# Designing a minibinder against a Holliday junction resolvase

The target was a Holliday junction resolvase from Coriobacteriia.

Target sequence: MEGKRNRGEVTAELSEKVWARLCRENALVASEVWVDDASRVDFVAYRPHRPRDRSSNHATAAELESGTFTFVEVKSCMDDFTSGHGRTFEGDENWLVCPLELADSLASKGMLPKGAAVYSPDARGALRKRYDTSEFRQVRVAPAIELIWAMLRRKSSCETGAGFPV

Starting binder: GDFMQYIIDILLDIADDLLRRAKRRLERRGNPEAERVYNQIEAIKRDLRRARDRDNSDEVRRYLQELMDLVDEFQRVLREGR

All structures and outcomes here are computed predictions, untested by experiment.

## Leucine 11 to asparagine

With leucine 11 changed to asparagine, the binder was predicted to be inferior. Leu11, in its first helix, had rested against the target's Ile145 and Trp149, and the variant had no reliable pose. A polar amide probably suited this greasy surface poorly.

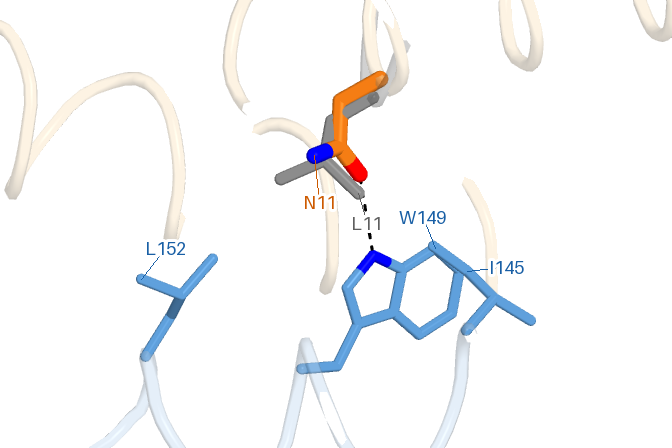
Leucine 11 to asparagine near target Ile145, Trp149 and Leu152, with the old side chain gray, the new orange and the target blue. Only one of the repeated predictions is pictured each time, with dashes for its possible hydrogen bonds; the discussion ignores those that don't recur across predictions.

## Phenylalanine 3 to methionine

Changing phenylalanine 3 to methionine cost predicted affinity. The ring had nestled among target Ala27, Leu28, Tyr46, Pro48, Thr160 and Phe164. The variant could not be placed confidently, suggesting that a flexible chain was no substitute for a flat aromatic.

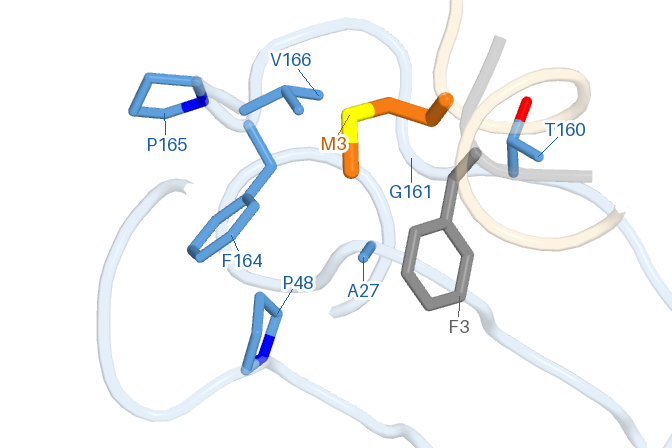
Phenylalanine 3 to methionine near target Ala27, Pro48, Thr160 and Phe164.

## Isoleucine 10 to valine, methionine 68 to histidine

The model said that isoleucine 10 to valine with methionine 68 to histidine left binding about the same. Val10 kept target Ala59 and traded Leu64 for Thr60. In the third helix, Met68 had touched target Trp149, Leu152 and Arg153, whereas histidine reached only Trp149. The contacts did not explain why these losses were tolerated.

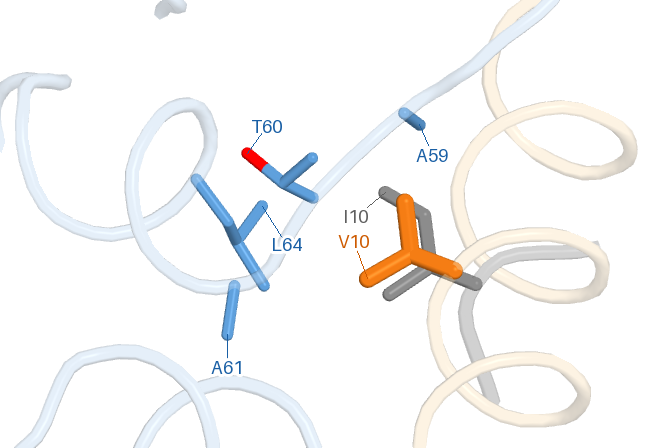
Isoleucine 10 to valine near target Ala59, Thr60, Ala61 and Leu64.

## Aspartate 69 to leucine, valine 71 to tyrosine, aspartate 72 to serine

Introducing aspartate 69 to leucine, valine 71 to tyrosine and aspartate 72 to serine was expected to weaken binding. No dependable pose emerged. Val71 had touched target Trp149, and Asp72 had formed a salt bridge with Arg153, which Asp69 only grazed. Crowding or lost charge could have been responsible.

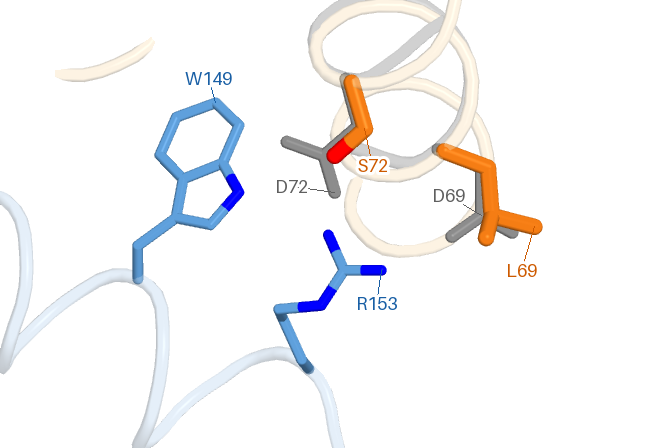
Aspartate 72 to serine and aspartate 69 to leucine, overlaid on the earlier pose near target Trp149 and Arg153.

## Tyrosine 6 to tryptophan, isoleucine 44 to valine, methionine 68 to histidine

Tyrosine 6 to tryptophan, isoleucine 44 to valine and methionine 68 to histidine left predicted binding roughly as it was. The larger ring extended from target Ala59 to Pro48, Glu63 and Leu64, while position 44 stayed off the interface. His68 missed target Leu152, and the binder's Asp72 lost its salt bridge, so gains and losses may have cancelled.

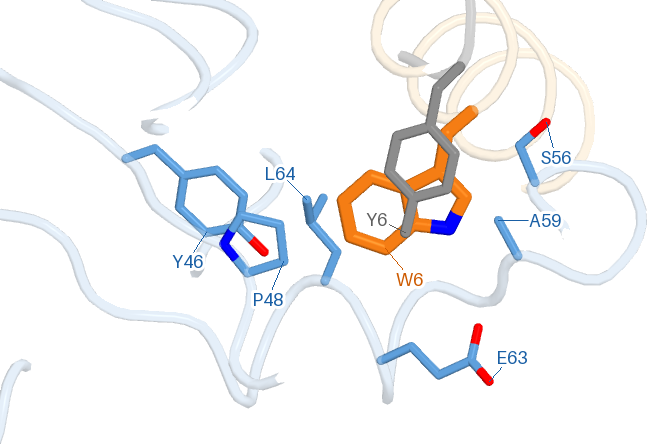
Tyrosine 6 to tryptophan near target Pro48, Ala59, Glu63 and Leu64.

## Leucine 11 to tryptophan

All told, the leucine 11 to tryptophan variant bound more weakly in the model, with no trustworthy pose. Taken with the asparagine result, this suggested that the space beside target Ile145 and Trp149 needed a hydrophobic side chain of moderate size.

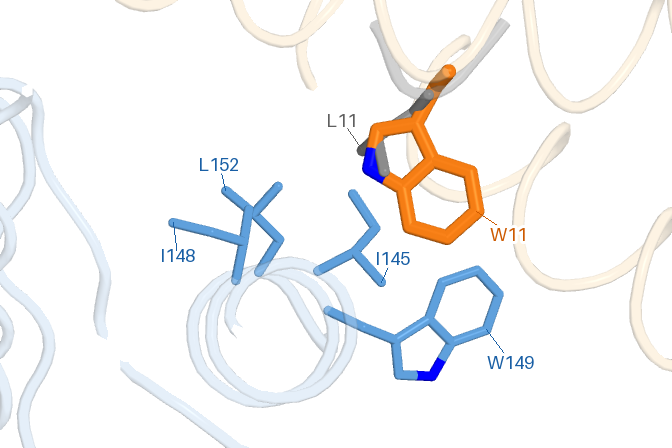
Leucine 11 to tryptophan near target Ile145, Ile148, Trp149 and Leu152.

## Isoleucine 14 to tyrosine

With isoleucine 14 changed to tyrosine, the binder was predicted to be far superior, and it became the running best. Isoleucine had met only target Ile145, but tyrosine also reached Trp149, probably covering more of that hydrophobic helix face. The binder's Tyr6 also gained a hydrogen bond to target Glu63.

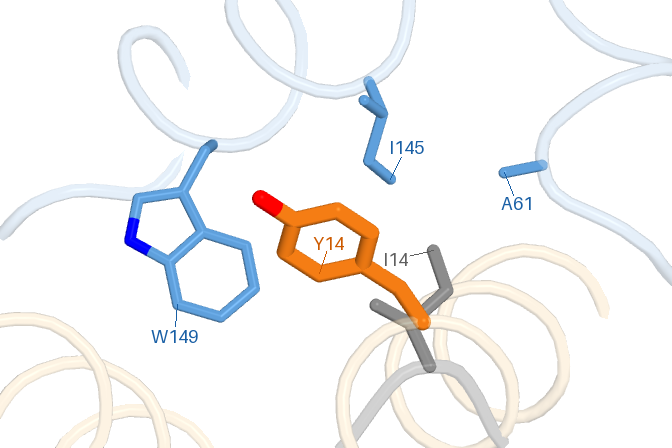
Isoleucine 14 to tyrosine near target Ala61, Ile145 and Trp149.

## Aspartate 2 to lysine, aspartate 69 to leucine

As a result of aspartate 2 to lysine and aspartate 69 to leucine, computed affinity fell below the running best. Lys2 settled against target Val166, but Leu69 gave up the salt bridge that Asp69 now made with target Arg154. Removing negative charge near the target's arginines may have hurt, though neither replacement was tried alone.

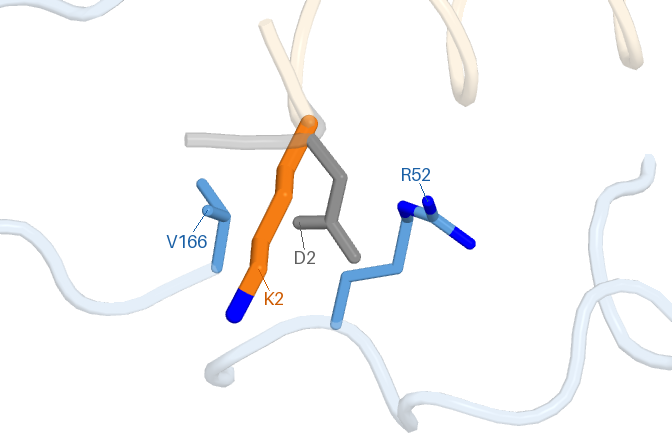
Aspartate 2 to lysine near target Arg52 and Val166.

## Glycine 1 to methionine, methionine 68 to isoleucine

The model said that glycine 1 to methionine with methionine 68 to isoleucine strengthened the interface, and both were carried forward. Where glycine had made no lasting contact, Met1 lay against target Asn57 and Phe164. Ile68 retained target Trp149, Leu152 and Arg153. Either the added terminal packing or the stiffer, branched side chain could have helped.

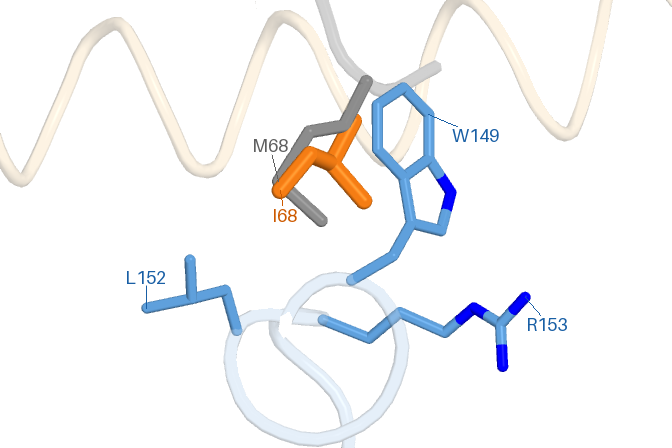
Methionine 68 to isoleucine near target Trp149, Leu152 and Arg153.

## Arginine 62 to histidine, isoleucine 68 to leucine

Adding arginine 62 to histidine and isoleucine 68 to leucine was expected to make binding much weaker. Arg62 had only brushed target Arg154, and histidine made no stable contact. Leu68 kept target Trp149 and Leu152 but lost Arg153. Farther away, the binder's Tyr6 lost its hold on target His58 and its backbone hydrogen bond with Ala59, hinting at a shifted fit.

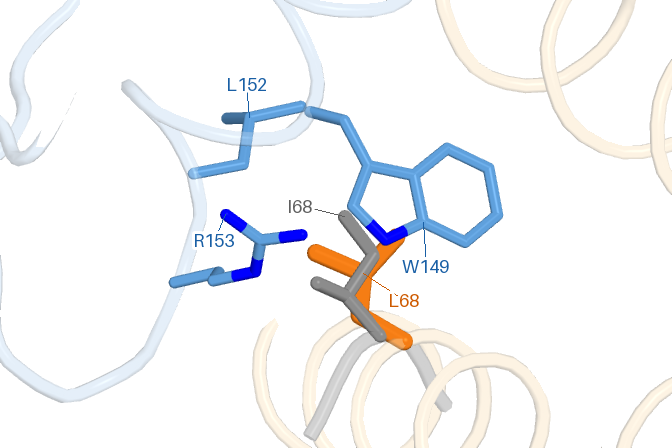
Isoleucine 68 to leucine near target Trp149, Leu152 and Arg153.

## Tyrosine 6 to tryptophan, isoleucine 10 to alanine, arginine 61 to tryptophan

Tyrosine 6 to tryptophan, isoleucine 10 to alanine and arginine 61 to tryptophan strengthened predicted binding, giving a new running best. Trp6 gave up the hydrogen bond to target Glu63 but added Pro48, Arg52 and Leu64. Ala10 made little contact and perhaps left room for that ring. Trp61 exchanged a hydrogen bond to the backbone of target Cys158 for packing across Leu152, Cys158, Glu159 and Thr160. Broader aromatic coverage plausibly helped, but no single replacement could be credited.

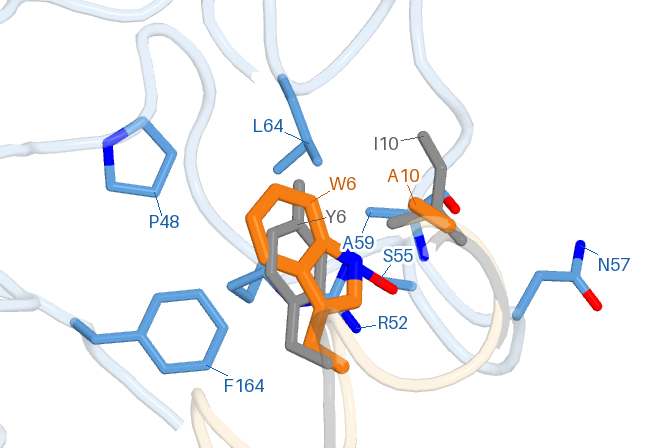
Tyrosine 6 to tryptophan and isoleucine 10 to alanine near target Pro48, Arg52, Ala59, Leu64 and Phe164.

## Glutamine 5 to glutamate, isoleucine 68 to leucine

All told, the variant with glutamine 5 to glutamate and isoleucine 68 to leucine was predicted to bind far more weakly. Position 5 lost its backbone hydrogen bond to target His58, and Leu68 again missed Arg153. The repeated drop cast suspicion on leucine's shape, although it was never tried alone, and His68 had once lost that contact without evident cost.

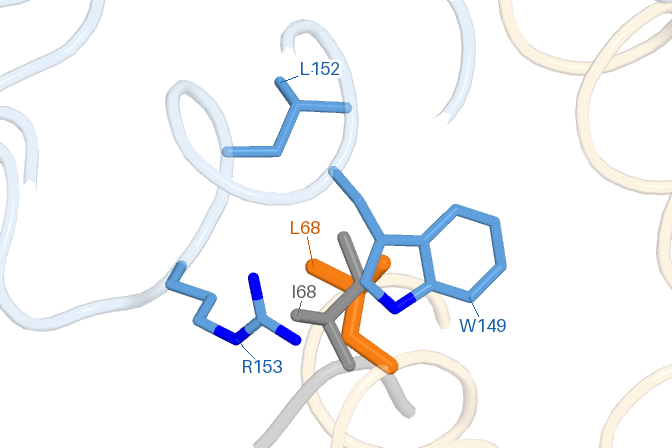
Isoleucine 68 to leucine beside target Trp149, Leu152 and Arg153.

## Aspartate 69 to proline, aspartate 72 to phenylalanine

With aspartate 69 changed to proline and aspartate 72 to phenylalanine, the modelled binder was far inferior. Both new residues touched target Trp149, and Phe72 also reached Ile145 and Glu146. However, the salt bridges to Arg154 and Arg153 vanished, along with Asp72's hydrogen bond to Trp149. Proline may also have distorted the third helix.

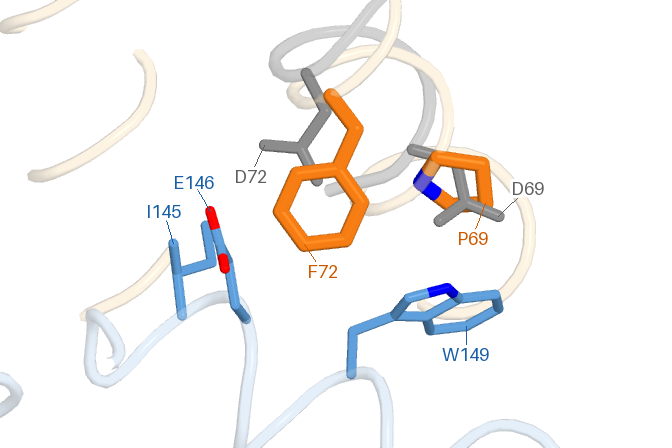
Aspartate 72 to phenylalanine and aspartate 69 to proline near target Ile145, Glu146 and Trp149, with the old binder overlaid on the new pose.

## Alanine 10 to leucine, alanine 15 to leucine, aspartate 69 to arginine

After alanine 10 to leucine, alanine 15 to leucine and aspartate 69 to arginine, predicted affinity was essentially unchanged, and the running best stood. Leu10 lay along target Ala59, Thr60, Ala61 and Leu64, while position 15 kept Trp149. Arg69 lost the salt bridge to target Arg154, a cost that the extra packing may have offset.

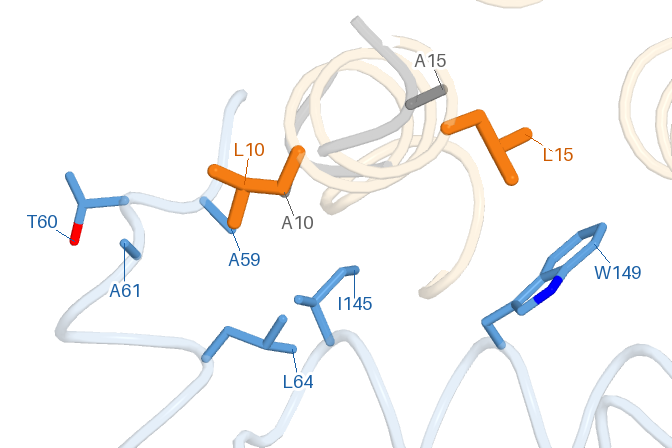
Alanine 10 to leucine and alanine 15 to leucine near target Ala59, Thr60, Leu64 and Trp149.

## Methionine 1 to phenylalanine, alanine 10 to arginine, glutamine 65 to asparagine

The model said that methionine 1 to phenylalanine, alanine 10 to arginine and glutamine 65 to asparagine weakened the interface. Phe1 let go of target Asn57 and His58. Asn65, perhaps too short, lost the hydrogen bond to the backbone of target Leu152. Arg10 gained one to the backbone of target Ala59, apparently without making up the difference.

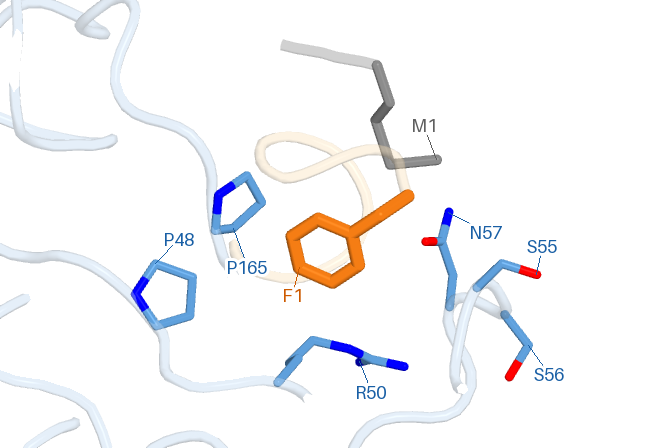
Methionine 1 to phenylalanine near target Pro48, Ser56 and Asn57, with the old binder overlaid on the new pose.

## The final design and what the target wants

The best design carried Met1, Trp6, Ala10, Tyr14, Trp61 and Ile68. It was predicted to bind far better than the start, with a confidently modelled interface.

Final binder: MDFMQWIIDALLDYADDLLRRAKRRLERRGNPEAERVYNQIEAIKRDLRRARDRDNSDEVWRYLQELIDLVDEFQRVLREGR

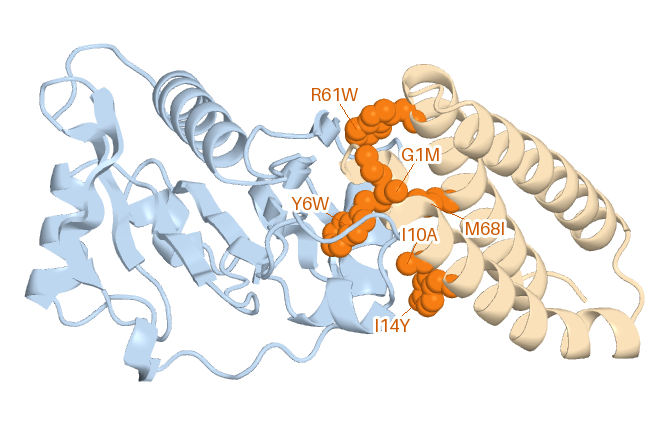
The final complex, with the target pale blue, the binder pale orange and side chains that differ from the start as orange spheres.

The predictions favored hydrophobic coverage of the target helix bearing Ile145, Trp149 and Leu152, using the binder's mid-sized Leu11, aromatic Tyr14 and branched Ile68. Tyr14 was the only gain isolated to one replacement. They also favored Phe3 in the pocket by target Tyr46 and Phe164 and, as parts of combinations, Met1 and Trp6 against the loop around target His58 and Trp61 against Cys158 to Thr160. Binder position 10 accepted several aliphatic sizes.

At the polar edge, the favored design kept Gln65 for the backbone of target Leu152, and Asp69 and Asp72 for Arg154 and Arg153, although each salt bridge could be lost in some settings. The predictions argued against asparagine or tryptophan at binder position 11 and methionine at 3 and, less directly, against leucine at 68, proline at 69 and removing both aspartates together.